The starting design is an antibody Fv against the molybdopterin synthase sulfur carrier subunit from Bacillales.

Target sequence: MIKILLFASLQEEIGSDSLLLEDTECTVKEVKNFIESKYPYVDLQQVLTAVNEEFSNEETIVKSGDIVAFLPPVSGG

Starting design: VH: QVQLVQSGAEVKKPGASVKVSCKASGYTFTGDYMHWVRQAPGQGLEWMGYINPFDGKAKYHQNFKDRVTMTRDTSISTAYMELSRLRSDDTAVYYCARTEIPTEDSEILTYWGQGTTVTVSS VL: DIVMSQSPSSLSASVGDRVTITCKSSQSLYLSSLGGNLLAWYQQKPGKSPKLLIYWASSRASGVPDRFSGSGSGTDFTLTISSLQPEDFATYYCQQRYDGRTFGQGTKLEIK

Folding the sequences together gives this model.
């Protein structure tokens, strides 16, 4: 299982603080794309990403037991 | 509502292959994992593996790794399981099962197809 | 692969009895990020697809009666039926969901 932590507007858009993905080895990019396939109204392309509390890029490998956090960019909005 | 409708019963000879289909409706096919489980007559449930229909990546149980292939066609929301080099002890009911992505506060729902009987006999 | 072992393989009981089925895994099913165990229990009646009873070791699925409860942690898990009803005579399977979805061999619960 890979745990996805959702913050700010993402929590409201998805309706949860977190998601749990089936355990597999994948990139952050693949995780984003999979979640967007489930929730097509959610845009994860511009979010800040952390894997196990370290800022990460889309090429970062994620494995079972990892925690991925998505933080939407702050807007002045 | 969620439905998983599987292909009909198959009779095969030893050494042949079988390909079972599972057509999904009532949810986003590419948003959830699809598992395959079989049950021989009078026996327990045996997990064979899963596929992620989004990217086509699959993970197989070691007992089936050399003989099973799981695929999907996203254009018709259908998953497939193919088992090759069939033996008589592959006679079983084969199920597809969907696992919804859980949240910390929600129950995990698993939906099962009706099952496909595969009989392998000389 | 994670191996799941159930005990007993079969059990005879009467309506109203309290029944306990155990399940052991070859490794811990505890996920610290959740504070929970990735174990499920299923009920299967002849000719039917399995039905989810318990997930996260102790959470009842929607529509499952209060007489079904799950407990345990790590490698040792228990399904309890507090007062058997006629519709509870079935085969029960534990399933790990930590790495893959392997099942125990099943426990057949028969009417005495």
């Amino acid at each position: 299982m890979i745990k996805i932590l959702l913050f700010a507007s993402l929590q409201e858009e998805i309706g949860s603080d977190s998601l749990l993905l089936e355990d597999t080895e994948c990139t952050v990019k693949e995780v984003k794309n999979f979640i967007e396939s489930k929730y097509p109204y959610v845009d994860l392309q511009q979010v800040l990403t952390a894997v196990n509390e370290e800022f990460s890029n889309e090429e970062t490998i994620v494995k079972s037991g990892d925690i991925v956090a998505f933080l939407p960019p702050v807007s002045g909005g | 509502q969620v439905q998983l409708v599987q292909s009909g019963a198959e009779v095969k000879k030893p050494g042949a292959s079988v390909k079972v289909s599972c057509k999904a409706s009532g949810y986003t096919f590419t948003g959830d994992y699809m598992h395959w489980v079989r049950q021989a007559p009078g026996q327990g449930l045996e997990w064979m593996g899963y596929i992620n229909p989004f990217d086509g990546k699959a993970k197989y149980h070691q007992n089936f790794k050399d003989r099973v292939t799981m695929t999907r066609d996203t254009s018709i929301s259908t998953a497939y399981m193919e088992l090759s080099r069939l033996r008589s002890d592959d006679t079983a009911v084969y199920y597809c099962a969907r696992t919804e992505i859980p949240t910390e506060d929600s129950e995990i729902l698993t939906y099962w197809g009706q099952g496909t009987t595969v009989t392998v006999s000389s | 692969d994670i191996v799941m072992s159930q005990s007993p393989s079969s059990l005879s009981a009467s309506v109203g009895d309290r029944v306990t089925i155990t399940c052991k895994s070859s490794q811990s099913l505890y996920l610290s990020s959740l504070g929970g165990n990735l174990l499920a229990w299923y009920q299967q009646k002849p000719g039917k697809s399995p039905k989810l009873l318990i997930y996260w070791a102790s959470s009842r699925a929607s529509g499952v009666p209060d007489r079904f409860s799950g407990s345990g942690s790590g490698t040792d898990f228990t399904l309890t039926i507090s007062s058997l009803q006629p519709e509870d005579f079935a085969t029960y399977y534990c399933q790990q969901r930590y790495d893959g979805r392997t099942f125990g061999q099943g426990t057949k619960l028969e009417i005495k």

Every structure and binding effect here is a prediction model's presumably reasonable guess, not a measurement. Numbering is sequential along each chain, and binder residues are marked VH or VL.

The Fv sits across a target strand and helix. VH I101 lies between them, against L19 and L21 of the strand and F34 and K38 of the helix, while VH P102 forms a backbone hydrogen bond with target L20. VH Y33, N52 and F54 gather around target F34, and VL covers target M1, K3, L20 and I67. Salt bridges join VH D32 to target K38, VH K57 to target E30, VH E104 to target K3, and VL R101 to target E22. This design is the baseline until a variant outperforms it.

## Variant 1

What happens with VH D32W and VL D99H?

Result: The pair is predicted to impair binding, and no reliable pose emerges. Tryptophan cannot keep the salt bridge from VH D32 to target K38, whereas VL D99 has no steady contact to lose. The missing bridge is a plausible cause, though the edits are not separated.

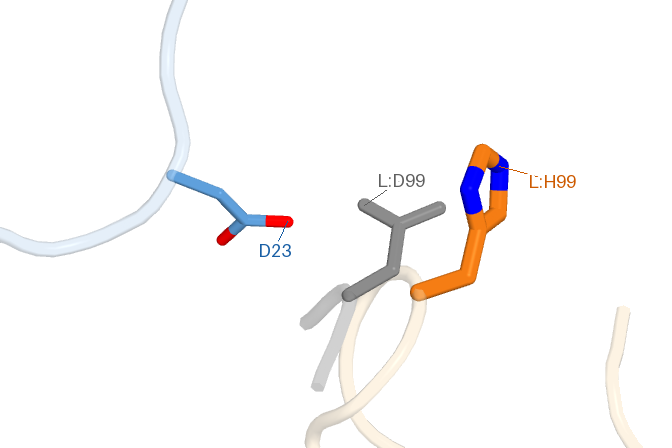
VL D99H near target D23, overlaid on the baseline pose, with the old side chain gray, the new one orange and the target blue. Here and below, any dashes link polar atoms that lie close in one sampled model; only those that persist from model to model count as bonds in the text.

## Variant 2

How do VH Y33R and VL S33F fare?

Result: They come out behind in the prediction, with the binder's placement uncertain. VH Y33 rests against target E22 and F34 and hydrogen-bonds to the E22 backbone. VL S33 bonds through its backbone to target K3 and touches I67. Arginine may replace the ring's packing poorly, and phenylalanine may crowd the serine's site.

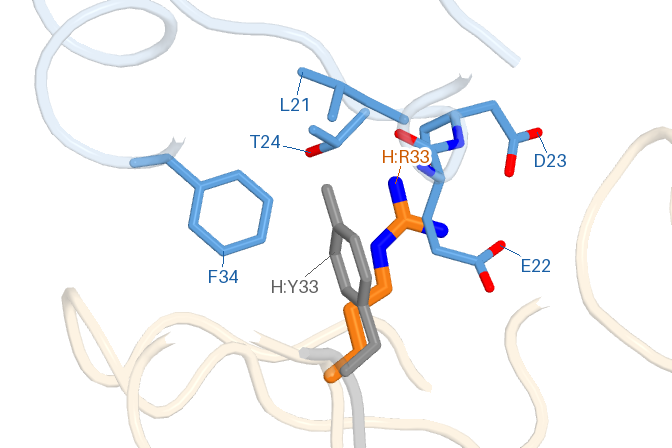
VH Y33R overlaid on the baseline pose, near target E22, D23 and F34.

## Variant 3

What follows from VH I101L with VL L34M?

Result: Predicted binding is about the same, and the baseline stays. VH L101 keeps target L21, F34 and K38 but loses L19, while VL M34 keeps target L20 but loses K3. Both sites appear to tolerate another hydrophobic side chain of similar size.

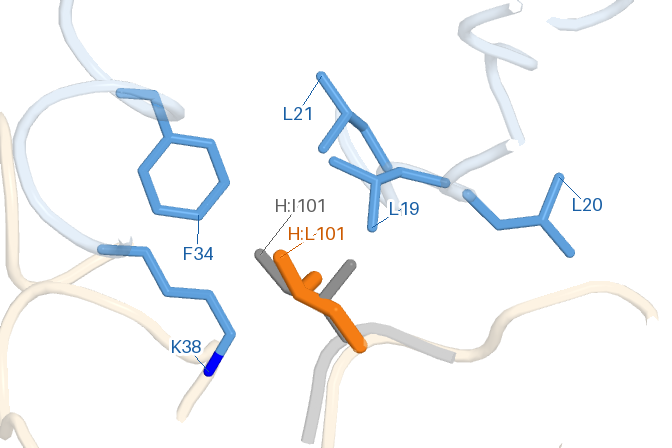
VH I101L among target L19, L21, F34 and K38.

## Variant 4

What is the effect of VH F54N and VH T103S?

Result: This variant falls behind in the prediction and has no dependable pose. In the baseline, VH F54 lies on target helix residues N33, F34 and S37, and VH T103 meets target S16. Both replacements remove nonpolar surface, which may loosen the packing.

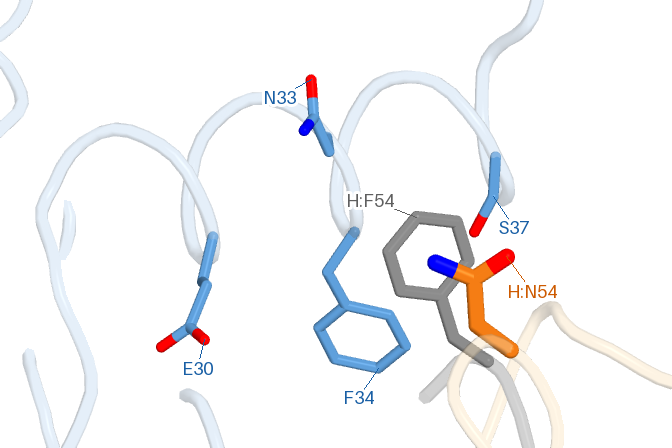
VH F54N placed on the baseline pose, beside target N33, F34 and S37.

## Variant 5

What does VH I101R do alone?

Result: It is predicted to impair binding, leaving the complex poorly defined. Arginine brings a long, charged side chain to the hydrophobic patch of target L19, L21 and F34, next to positive K38. Since leucine is tolerated here, the site probably needs nonpolar character more than isoleucine's exact shape.

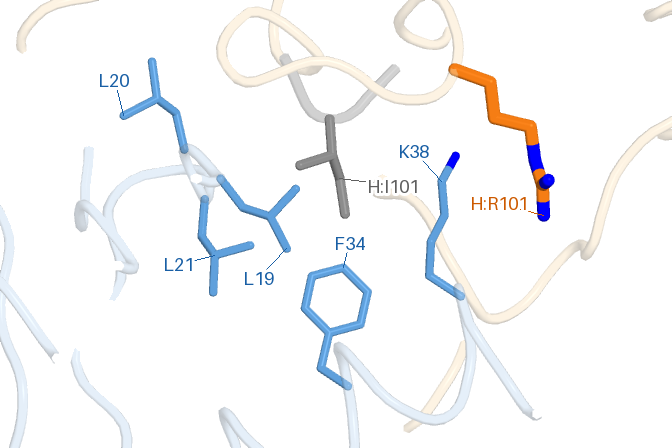
VH I101R overlaid on the baseline pose, among target L19, L21, F34 and K38.

## Variant 6

How does VH E100D compare with the baseline?

Result: It comes out about level in the prediction and is not kept. The glutamate only grazes target K38, whereas the shorter aspartate forms a salt bridge with it. That bridge may add little because VH D32 already pairs with the same lysine.

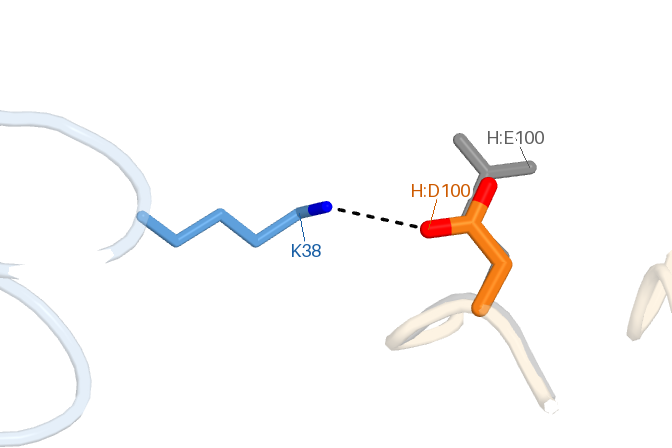
VH E100D beside target K38.

## Variant 7

What comes of VH Y50S with VH T99R?

Result: Predicted binding is impaired, and the model cannot place the binder with confidence. VH Y50 only brushes target D23 and T24, as VH T99 does target E22. Such light contacts do not explain the outcome, though changes in size could disturb the binder's own loops.

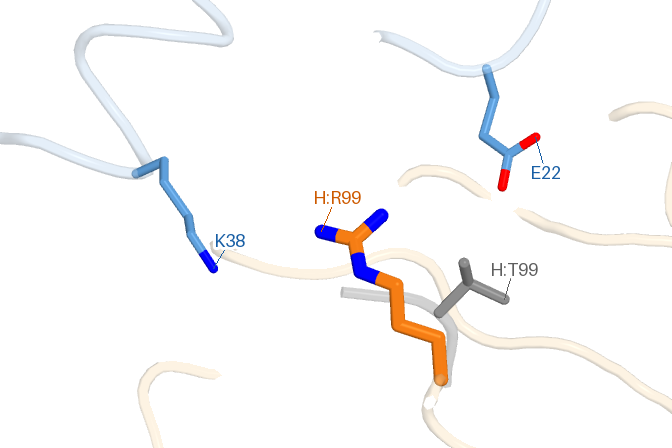
VH T99R set on the baseline pose, near target E22 and K38.

## Variant 8

Where do VH Y50D and VL G100A leave the design?

Result: It comes out behind in the prediction, without a trustworthy pose. Aspartate at VH 50 would put negative charge near target E22 and D23, which could repel it. VL G100 has no steady target contact, but replacing a glycine can restrict a loop, so either edit may contribute.

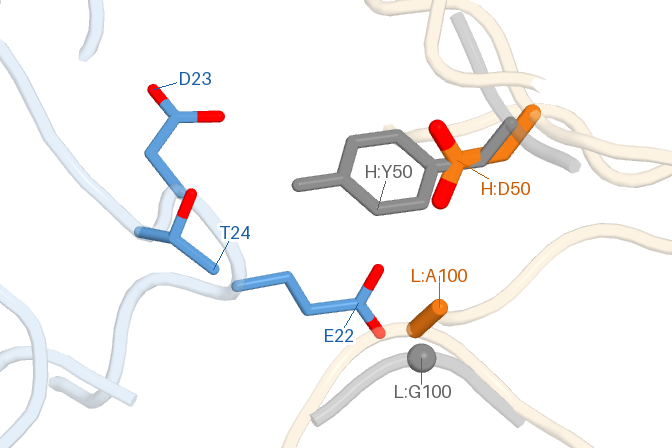
VH Y50D and VL G100A with target E22, D23 and T24.

## Variant 9

What if VH T103K is combined with VH E104R?

Result: The combination is predicted to impair binding, and its contacts are unresolved. VH T103 originally touches target S16, while VH E104 lies against target S18 and forms a salt bridge with K3. Positive side chains here plausibly turn attraction to that lysine into repulsion.

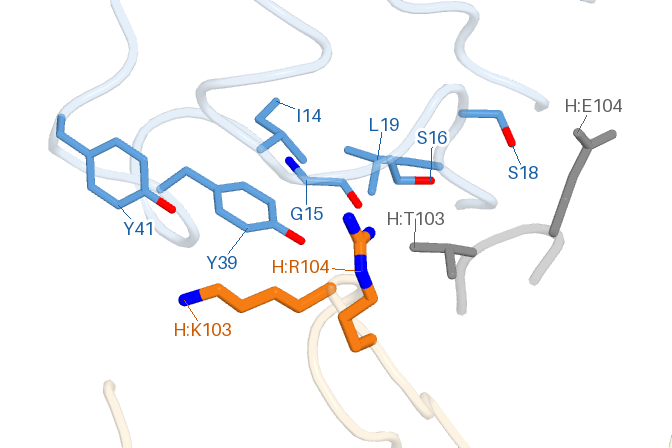
VH T103K and E104R overlaid on the baseline pose, near target S16, S18 and L19.

## Variant 10

How do VH F54V and VH T103M fare together?

Result: They come out ahead in the prediction and both enter the baseline. VH V54 keeps target F34 while giving up N33 and S37, and VH M103 only skims target S16, S18 and L19.

Elsewhere, VH T30 gains a hydrogen bond to target S37, the VH G31 backbone gains one to target K38, and VH I101 trades target L21 for L20. VH Y33 and P102 lose their hydrogen bonds to the target backbone. The gain may reflect this resettling, but neither edit can be credited alone.

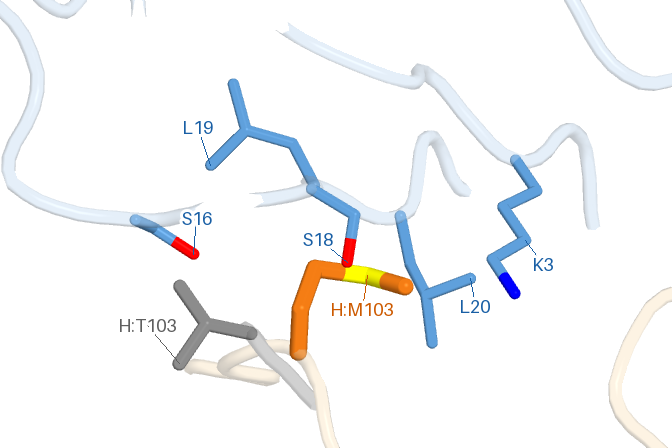
VH T103M near target S16, S18 and L19.

## Variant 11

What happens with VH N52L and VL S33I?

Result: The variant lands far behind in the prediction, with no settled pose. VH N52 lightly touches target D23 and F34, so leucine would put a nonpolar group beside an acid. VL S33 sits against target I67 with its backbone bonded to K3. Isoleucine, like phenylalanine earlier, may be too bulky there, although neither is tested alone.

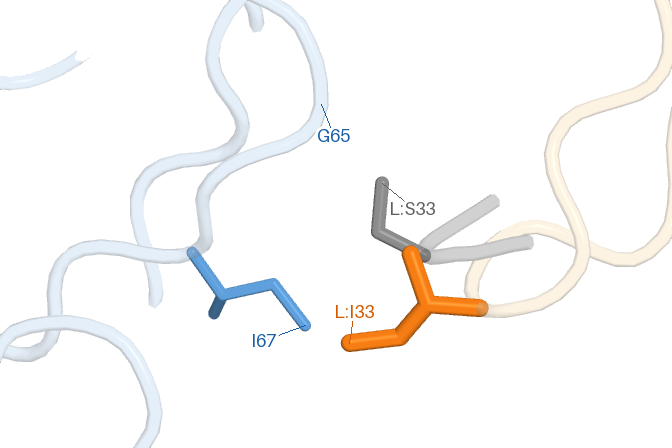
VL S33I placed on the baseline pose, beside target G65 and I67.

## Variant 12

What is the effect of VH H35E with VL L34D?

Result: These edits are predicted to impair binding severely. VH H35 hydrogen-bonds to target E22, and glutamate replaces that bond with a close approach of like charges. VL D34 loses the leucine's packing against target L20 and scarcely reaches K3. VH V54 also leaves target F34, and VL S33 leaves target K3 and I67, suggesting that the mismatch spreads across the interface.

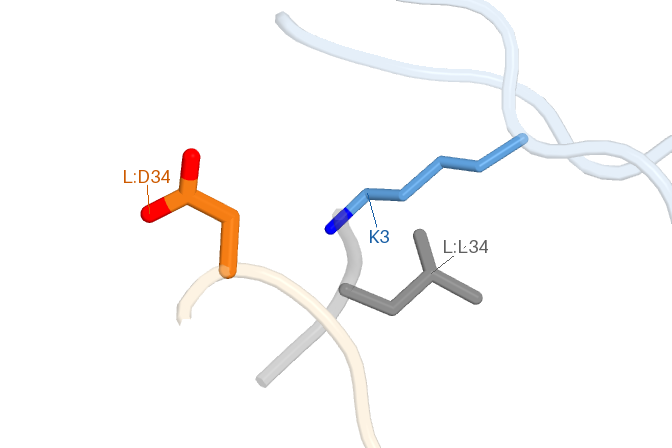
VL L34D near target K3, with the baseline binder overlaid on the variant's pose.

## Variant 13

What follows from VH Y33W and VH H35Y?

Result: In the prediction, the pair comes out behind. VH W33 still lies against target E22, D23 and F34, but loses the tyrosine's contact with L21 and hydrogen bond to D23. VH Y35 loses the histidine's bond to target E22. This acidic loop seems to need well-placed hydrogen-bond donors more than larger rings.

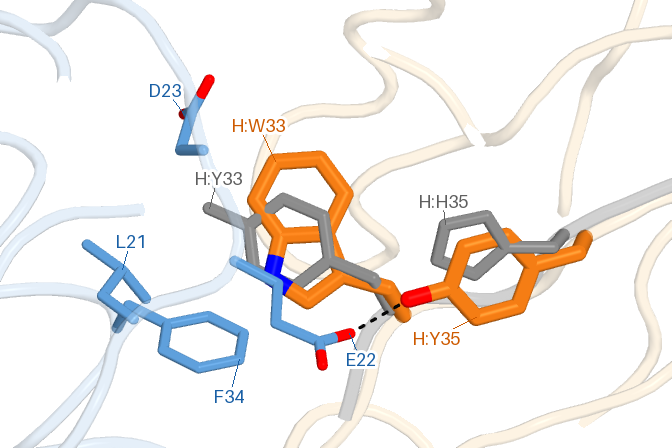
VH Y33W and H35Y with target L21, E22, D23 and F34.

## Variant 14

What does VH N52K do alone?

Result: It is predicted to improve binding and joins the baseline. Where asparagine only grazes target D23 and F34, lysine packs against both and forms a salt bridge with D23. Its hydrocarbon stem and charged tip likely suit this neighbouring ring and acid.

VH Y33 and P102 regain their bonds to the target backbone, and target L21 contacts VH I101 instead of VH Y33. Hydrogen bonds from VH G31 to target K38 and VH Y50 to target D23 are lost.

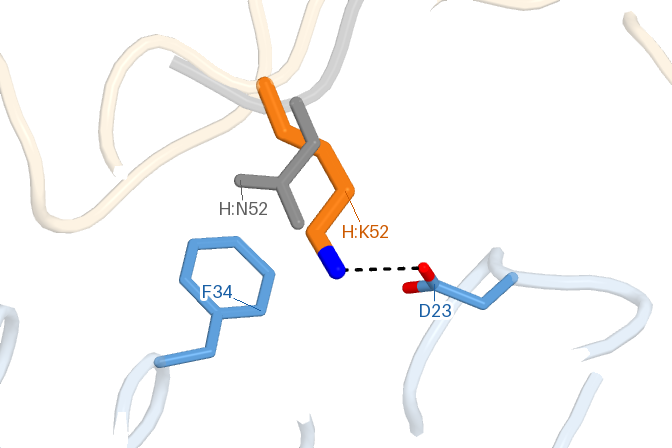
VH N52K beside target D23 and F34.

## Variant 15

How do VH M103T and VL R97F compare with the baseline?

Result: They come out ahead in the prediction, and both are kept. VL R97 hardly reaches target M1, whereas phenylalanine packs against it, a pairing that generally suits methionine. The restored VH T103 touches target S16 more lightly than methionine does, and VH E104 loses a hydrogen bond to target S18. The aromatic contact is a plausible source of the gain, but it is not isolated.

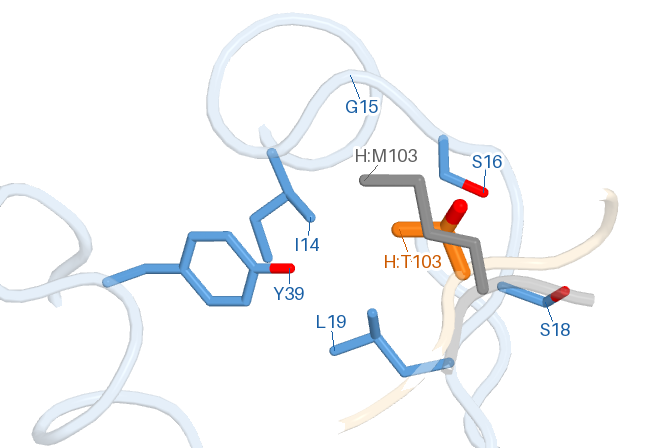
VH M103T near target S16, S18 and L19.

## The final design

Variant 15 is the best of the series and comes out far ahead of the start in the prediction, with a confidently modelled interface. It differs from the start by VH N52K, VH F54V and VL R97F.

Final design: VH: QVQLVQSGAEVKKPGASVKVSCKASGYTFTGDYMHWVRQAPGQGLEWMGYIKPVDGKAKYHQNFKDRVTMTRDTSISTAYMELSRLRSDDTAVYYCARTEIPTEDSEILTYWGQGTTVTVSS VL: DIVMSQSPSSLSASVGDRVTITCKSSQSLYLSSLGGNLLAWYQQKPGKSPKLLIYWASSRASGVPDRFSGSGSGTDFTLTISSLQPEDFATYYCQQFYDGRTFGQGTKLEIK

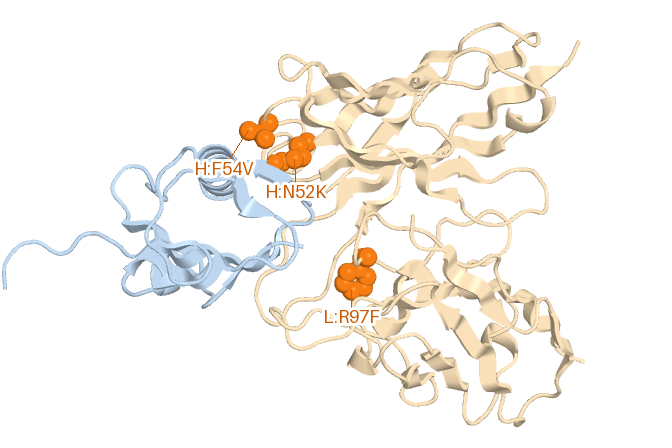
The whole final complex, with the target pale blue, the binder pale orange and side chains that differ from the start as orange spheres.

## What this target wants

The predictions favor a hydrophobic centre: isoleucine or leucine at VH 101 between the target's strand and helix, and a nonpolar residue such as valine at VH 54 against target F34. They also favor leucine or methionine at VL 34 against target L20, and probably phenylalanine at VL 97 against target M1.

Around that centre, they favor complementary polar groups. The target's acidic E22 and D23 take hydrogen bonds from VH Y33 and H35 and salt bridges from VL R101 and VH K52, the only residue whose predicted benefit comes from a lone edit. VH D32 and K57 pair with target K38 and E30.

The predictions disfavor arginine at VH 101. Paired edits also suggest avoiding acids near target E22, D23 or L20, positive charge at VH 103 and 104, bulk at VL 33, and larger rings at VH 33 and 35.